# Side-chain swaps in a minibinder against a Hikeshi-like protein

The target is a Hikeshi-like domain-containing protein from Tracheophyta.

Target sequence: MFGVVFPNRSFPMDAASFQQIDIAHWVLDMSVFLGEGYEEVKEMCIFLLNELSLPPEKALAVYVQSPGSQFQYCGAVHKACPSAVVTLLWPKPGGQMQIMASETQPLTAKIGLAVEDLVSLPALNVGNYKKVEDLALKVGENLFNFMQSFCSQENGRMVVPLDILEKWFKKFQDKAKKDPEYLKRFTTSS

Starting binder: SSMTKEERMKLFMDILREVLKEAKEKGVNKKQFLERFREKKREYKPGSIAWRFVEIFIVIIESQ

Predicted complex (target, then binder):
């Protein structure tokens, strides 16, 4: 039905590598799979094996649970978008209290996969939203530093050329078109 | 008196986060996400600072 690869960490895995809870749900216990360091696993490649894996109105949704937390939605694949690299948004452990007071069994990190109605899901990949937000923040820094570098400052007031935003945008747009790696460099380090 | 750098960054990010909230609530794909920013762009006066911020977001999203 589906395949999974953890980039730089695993060979390809399929549904048999997961514990199937029912016809529509699978779970991977990260302590069994990896032992320790589940937080270091930030990405998962997931794909449907063929066009018959899901009906067109269904999706395979990805969730993560840190120890003591609830499951958090990370993304999904479906027939029109049958493969993705999903960013694993591990929630803060320990969530609060009631679950932790249930000390009879150790709580572990898990990845959950669920077949759900496509129309009831949030956006396809929450990691893409975070990447968009992080990239936008870095781009905004670049824009406003550029504006500042062309400003004359007089008595605490910044004087900015009227067309500076348009000039910056044309350069930005041209660079983004010419170099597929240009925008990725905003989010690496710093 | 014009906006400070911090105020411009806040406005920039507030516009983005408003559309992100809508996208999360309604479960949209990339094409629908881009269309929401194009609709948002039409709410602003052409050439205004907010209008140009939306143009930046469109480029960012198209690259993803």
């Amino acid at each position: 039905m589906f395949g999974v690869v953890f980039p730089n960490r695993s060979f390809p895995m399929d549904a048999a590598s997961f514990q199937q809870i029912d016809i529509a749900h699978w779970v991977l216990d990260m302590s069994v799979f990896l032992g320790e360091g589940y937080e270091e696993v930030k990405e998962m490649c997931i794909f449907l094996l063929n066009e018959l894996s899901l009906p067109p109105e269904k999706a395979l949704a990805v969730y993560v649970q840190s120890p003591g937390s609830q499951f958090q939605y990370c993304g999904a694949v479906h027939k029109a978008c049958p493969s993705a690299v999903v960013t694993l948004l591990w929630p803060k452990p320990g969530g609060q209290m009631q679950i932790m007071a249930s000390e009879t069994q150790p709580l572990t990190a898990k990845i959950g996969l669920a077949v759900e109605d496509l129309v009831s899901l949030p956006a396809l990949n929450v990691g893409n939203y975070k990447k968009v937000e992080d990239l936008a923040l870095k781009v905004g820094e670049n824009l406003f530093n550029f504006m500042q570098s062309f400003c004359s400052q007089e008595n605490g007031r910044m004087v900015v050329p009227l067309d500076i935003l348009e000039k910056w945008f044309k350069k930005f747009q041209d660079k983004a078109k010419k170099d597929p790696e240009y925008l990725k460099r905003f989010t690496t380090s710093s | 008196s014009s906006m400070t750098k911090e105020e411009r960054m806040k406005l920039f990010m507030d516009i983005l986060r408003e559309v992100l909230k809508e996208a999360k609530e309604k479960g949209v794909n990339k094409k629908q996400f881009l269309e929401r920013f194009r609709e948002k762009k039409r709410e602003y006066k052409p050439g205004s600072i907010a209008w140009r911020f939306v143009e930046i977001f469109i480029v960012i999203i198209e690259s993803q």

Every structure and outcome here is a computed prediction, not a laboratory measurement.

## Mutant 1: asparagine in place of Phe12

With asparagine in place of the binder's Phe12, predicted affinity decreases sharply. Phe12, in helix 1, lies against the target's Ala136, Gly140 and Phe144, whereas the mutant cannot be placed reliably on the target. Alanine and glycine leave room on a helix surface, and a short polar amide probably fills it poorly. The starting design remains the running best.

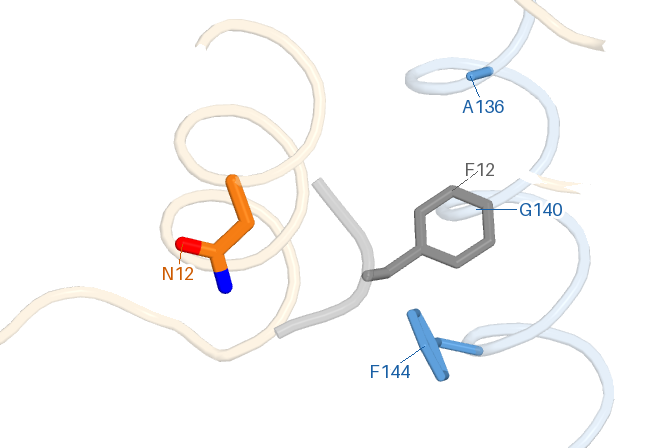
Asparagine (orange) in place of Phe12 (gray), laid onto the earlier design's pose, with target Ala136, Gly140 and Phe144 in blue. Only one of the repeated predictions is pictured each time, with dashes for its possible hydrogen bonds; only those that persist from model to model count as bonds in the text.

## Mutant 2: arginine in place of Met3

Arginine in place of the binder's Met3 has a strongly negative predicted effect. This loop methionine has no consistent contact with the target, yet the mutant's binding position becomes uncertain. The contacts do not explain the loss, and the swap is dropped.

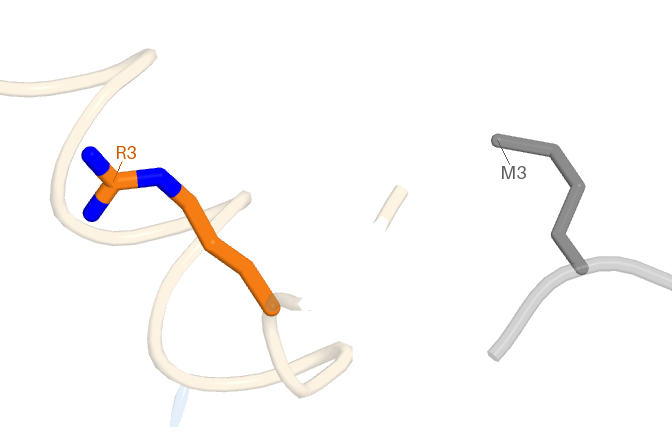
Arginine in place of Met3, laid onto the earlier pose, with no target residue near enough to draw.

## Mutant 3: leucine in place of Phe12

The modelled interface deteriorates severely with leucine in place of the binder's Phe12. The ring that covered target Ala136, Gly140 and Phe144 is gone, and no dependable bound arrangement emerges. Since leucine is also hydrophobic, the site appears to depend on size and shape as well. Phe12 stays.

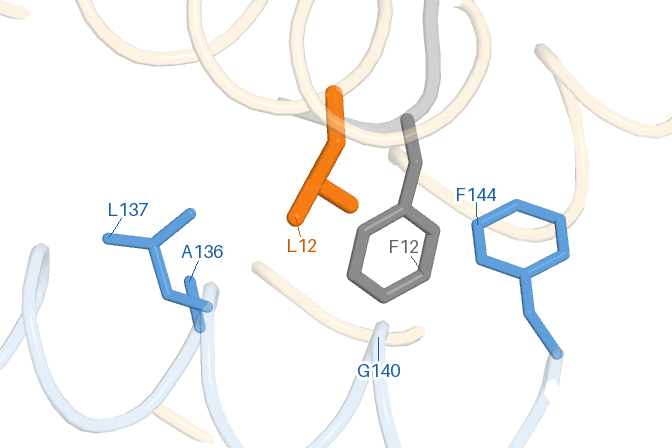
Leucine in place of Phe12, with target Ala136, Leu137, Gly140 and Phe144.

## Mutant 4: methionine in place of Val28

With methionine in place of the binder's Val28, the modelled interaction gets much stronger. The loop valine only grazes target Ala123 and Tyr129, while Met28 forms a backbone-to-backbone hydrogen bond with Ala123. Binder Asn29 also gains a hydrogen bond to the backbone of target Val119, although binder Leu20 loses contact with Tyr129.

Neither new bond uses the methionine side chain, so the benefit may come from how the loop sits. This mutant becomes the running best.

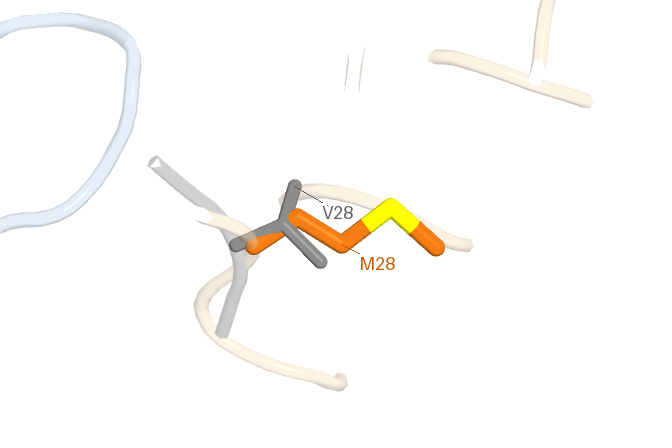
Methionine in place of Val28, with the old binder laid onto the new pose and no target residue near enough to draw.

## Mutant 5: histidine in place of Lys30

Histidine in place of Lys30, in the binder's helix 2, leaves predicted affinity about the same. Both residues rest against target Ala123, which suggests that this contact does not need lysine's charge. Elsewhere, binder Val59 picks up target Gln173 and binder Gln64 parts from target Leu124. The swap is not kept.

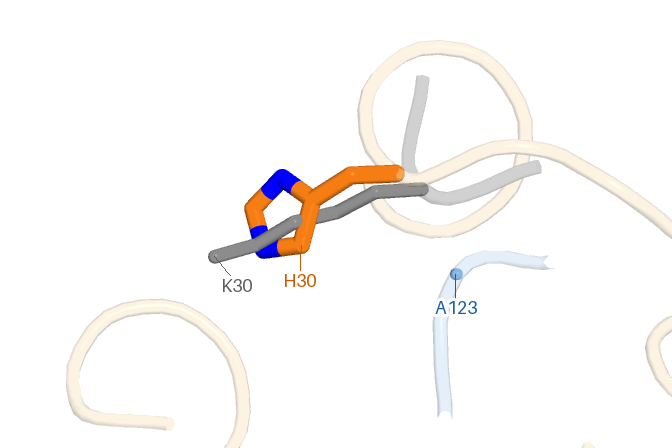
Histidine in place of Lys30, beside target Ala123.

## Mutant 6: asparagine in place of Ser63

Predicted affinity increases with asparagine in place of Ser63, near the end of the binder's helix 3. Serine scarcely reaches target Leu183, whereas asparagine settles against it. The extra length probably closes a gap while keeping the helix end polar. Asn63 joins Met28 in the running best.

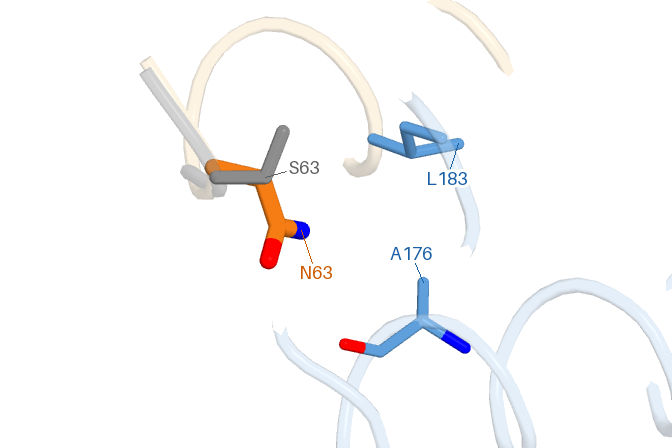
Asparagine in place of Ser63, with target Ala176 and Leu183.

## Mutant 7: tyrosine in place of Val59

Tyrosine in place of Val59, in the binder's helix 3, makes the modelled interaction weaker. Tyrosine keeps valine's contacts with target Phe169, Phe172 and Gln173 and adds Ala176. However, binder Ile56 loses target Phe172, and binder Asn63 loses target Leu183. The bulky ring seems to extend its own reach at its neighbours' expense, and Val59 is retained.

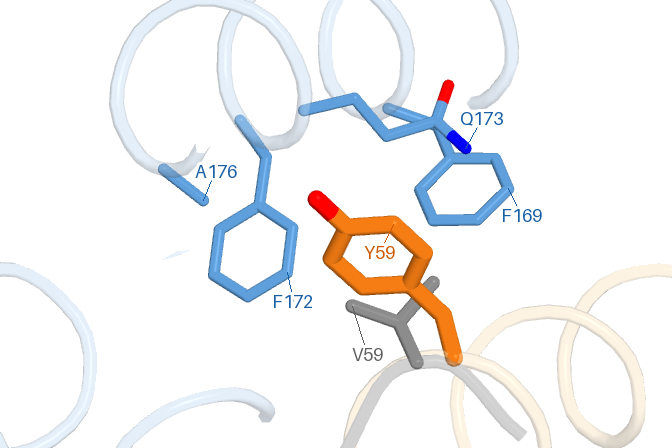
Tyrosine in place of Val59, with target Phe169, Phe172, Gln173 and Ala176.

## Mutant 8: tryptophan in place of Phe12

The predicted effect of tryptophan in place of the binder's Phe12 is negative. Tryptophan still covers target Ala136, Gly140 and Phe144, and it adds contact with Val139 and a hydrogen bond to the Ala136 backbone. These contacts alone do not explain the decline. Taken with asparagine and leucine, the result suggests a site best matched to phenylalanine's dimensions. The running best is unchanged.

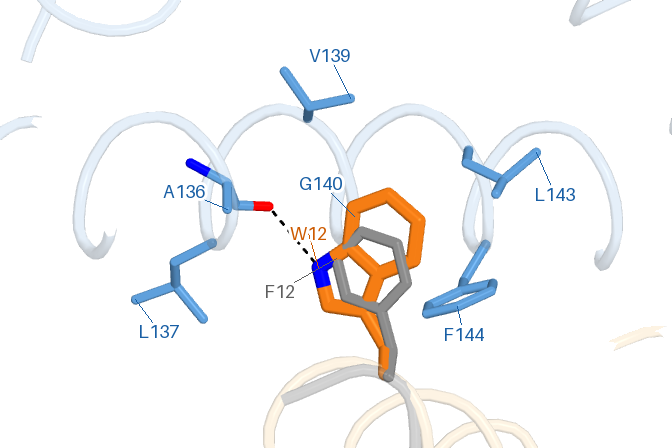
Tryptophan in place of Phe12, with target Ala136, Leu137, Val139, Gly140, Leu143 and Phe144.

## Mutant 9: tyrosine in place of Ile60

With tyrosine in place of Ile60, in the binder's helix 3, the modelled interface deteriorates greatly. Isoleucine sits against target Ala136, while tyrosine meets Val132, Leu135 and Leu183 instead. Binder Met9, Arg17 and Asn63 lose their packing with target Leu137, Glu133 and Leu183, respectively, as binder Met13, Leu20 and Asn63 gain target Ala136, Leu124 and Ala176.

Such widespread change suggests that the ring cannot fit without shifting the helices. The swap is discarded.

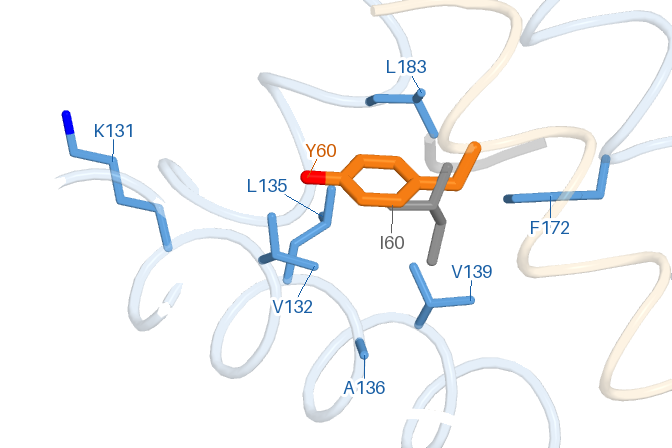
Tyrosine in place of Ile60, among target residues including Val132, Leu135, Ala136 and Leu183.

## Mutant 10: glycine in place of Leu20

Predicted affinity decreases with glycine in place of Leu20, in the binder's helix 1. Leucine leans on target Val132 and Glu133, but glycine only brushes Tyr129. Some contacts form elsewhere, while binder Arg17, Arg52 and Val59 lose their packing with target Glu133, Leu165 and Phe169, respectively. Glycine removes hydrophobic surface and tends to destabilize helices, and either could contribute. Leu20 stays.

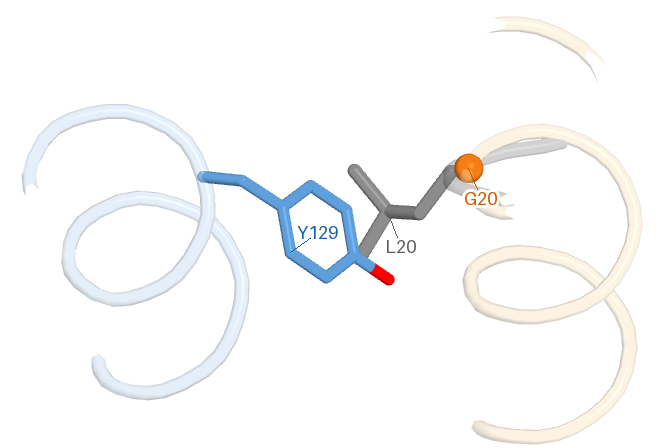
Glycine in place of Leu20, near target Tyr129, with the old binder laid onto the new pose.

## Mutant 11: threonine in place of Asn29

The modelled interface improves with threonine in place of the binder's Asn29. In the running best, this loop asparagine merely skims the target loop from Val119 to Ala123. Threonine makes a definite contact with target Ser120, perhaps because its compact, branched side chain has fewer ways to move. Thr29 is carried forward with Met28 and Asn63.

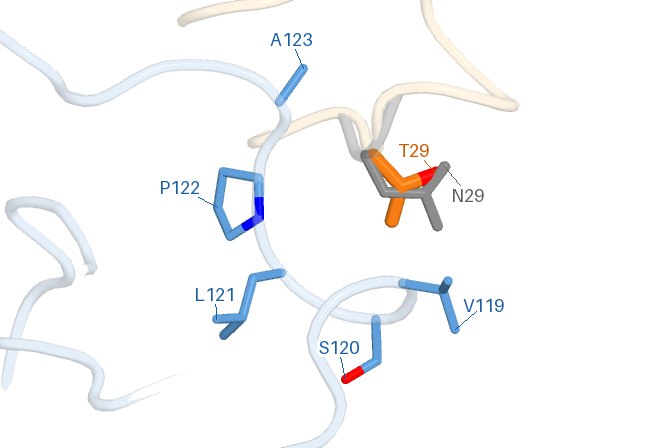
Threonine in place of Asn29, with target residues Val119 through Ala123.

## Mutant 12: isoleucine in place of Ser2

Isoleucine in place of the binder's Ser2 has an essentially neutral predicted effect. Serine makes only glancing contact with target Arg157 and Met158, while isoleucine nestles against Met158 and Val159. Hydrophobic contact from a terminal loop may count for little if that loop is mobile. The running best keeps Ser2.

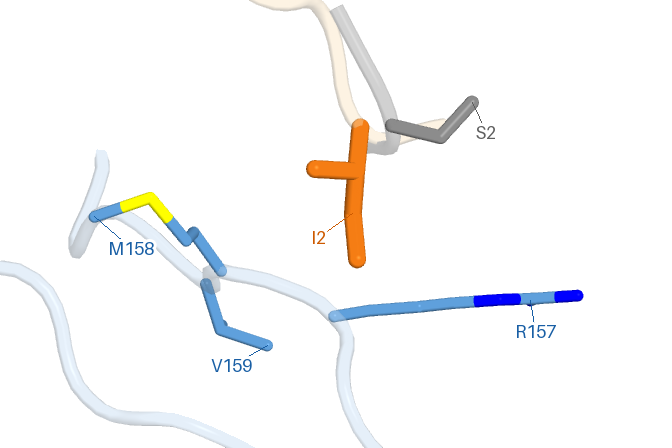
Isoleucine in place of Ser2, with target Arg157, Met158 and Val159.

## Mutant 13: threonine in place of Met9

With threonine in place of Met9, in the binder's helix 1, the modelled interaction holds roughly steady. Methionine spans target Leu137, Gly140, Glu141 and Phe144. Threonine only just reaches Leu137 and Phe144, and binder Leu20 also loses target Val132. The contacts would suggest a penalty, so Met9 apparently matters less than its footprint implies. The swap is not adopted.

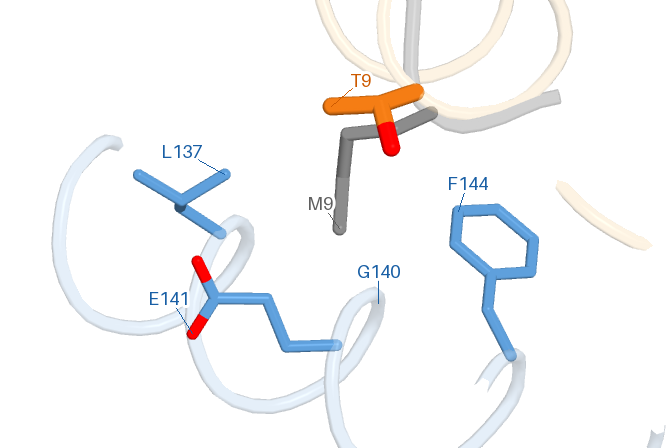
Threonine in place of Met9, with target Leu137, Gly140, Glu141 and Phe144.

## Mutant 14: arginine in place of Met13

Predicted affinity hardly changes with arginine in place of Met13, in the binder's helix 1. Methionine touches target Glu133 and Leu137, and arginine keeps only Leu137. Binder Met9 and Leu20 lose some packing, but binder Phe12 and Leu16 gain target Leu137, and binder Phe57 gains target Ala136. These shifts may cancel out. Met13 remains.

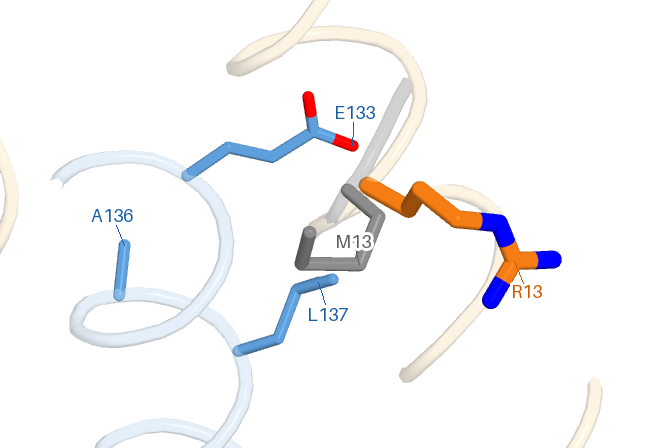
Arginine in place of Met13, with target Glu133, Ala136 and Leu137.

## Mutant 15: alanine in place of Val59

The modelled interaction gets weaker with alanine in place of the binder's Val59. Valine fits against target Phe169 and Phe172, whereas alanine has only marginal contact with Phe172, Ala176 and Leu183. A new hydrogen bond from binder Glu55 to target Gln173 does not appear to compensate. As tyrosine also fares worse, the position seems to suit a medium-sized hydrophobic side chain. Val59 is kept.

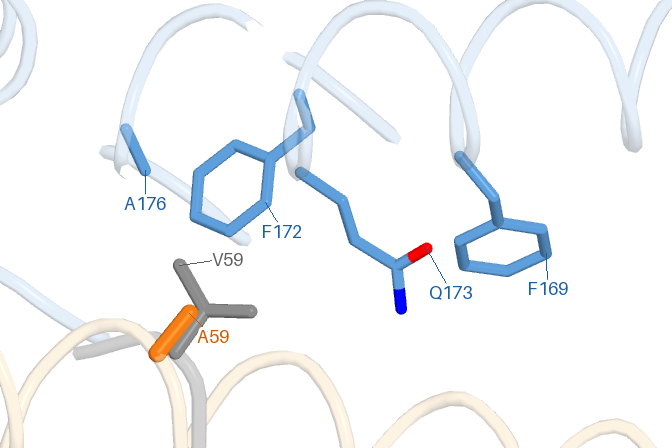
Alanine in place of Val59, with target Phe169, Phe172, Gln173 and Ala176.

## The design with Met28, Thr29 and Asn63

The best design overall is mutant 11, with methionine in place of Val28, threonine in place of Asn29 and asparagine in place of Ser63. Its interface is modelled with confidence, and its predicted affinity is far higher than that of the starting binder.

Final binder: SSMTKEERMKLFMDILREVLKEAKEKGMTKKQFLERFREKKREYKPGSIAWRFVEIFIVIIENQ

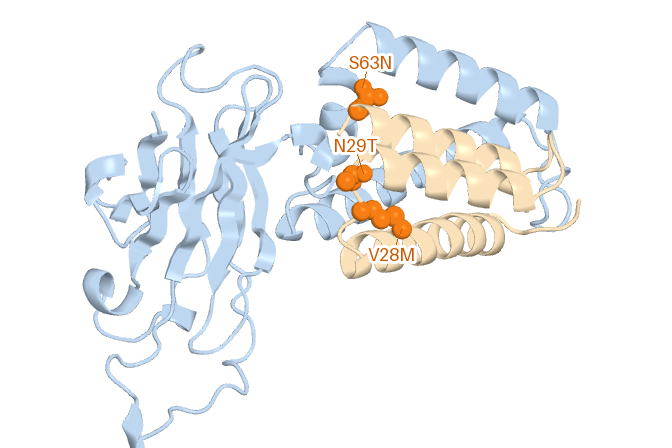
The final complex, with the target in pale blue, the binder in pale orange and the side chains that differ from the start as orange spheres.

## What this target wants from a binder

The predictions favor a closely fitted hydrophobic face on binder helices 1 and 3. Phenylalanine at position 12, over target Ala136, Gly140 and Phe144, outperforms every replacement tried. Aliphatic side chains are preferred at binder Leu20, against target Val132 and Glu133; at binder Val59, against target Phe169 and Phe172; and at binder Ile60, against target Leu135 and Ala136. Binder Arg17 and Arg52 add modelled salt bridges to target Glu133 and Glu166, though no swap tests them.

Around this face, the predictions favor binder Met28, whose backbone pairs with target Ala123, and modest polar side chains at binder Thr29 and Asn63, which reach target Ser120 and Leu183. Binder positions 2, 9, 13 and 30 each tolerate the one swap tried.

They disfavor tyrosine at binder position 59 or 60, trimming Leu20 to glycine or Val59 to alanine, and, for unclear reasons, arginine at position 3. Extra contacts alone are a poor guide, because a larger side chain can touch more of the target and still lower predicted affinity.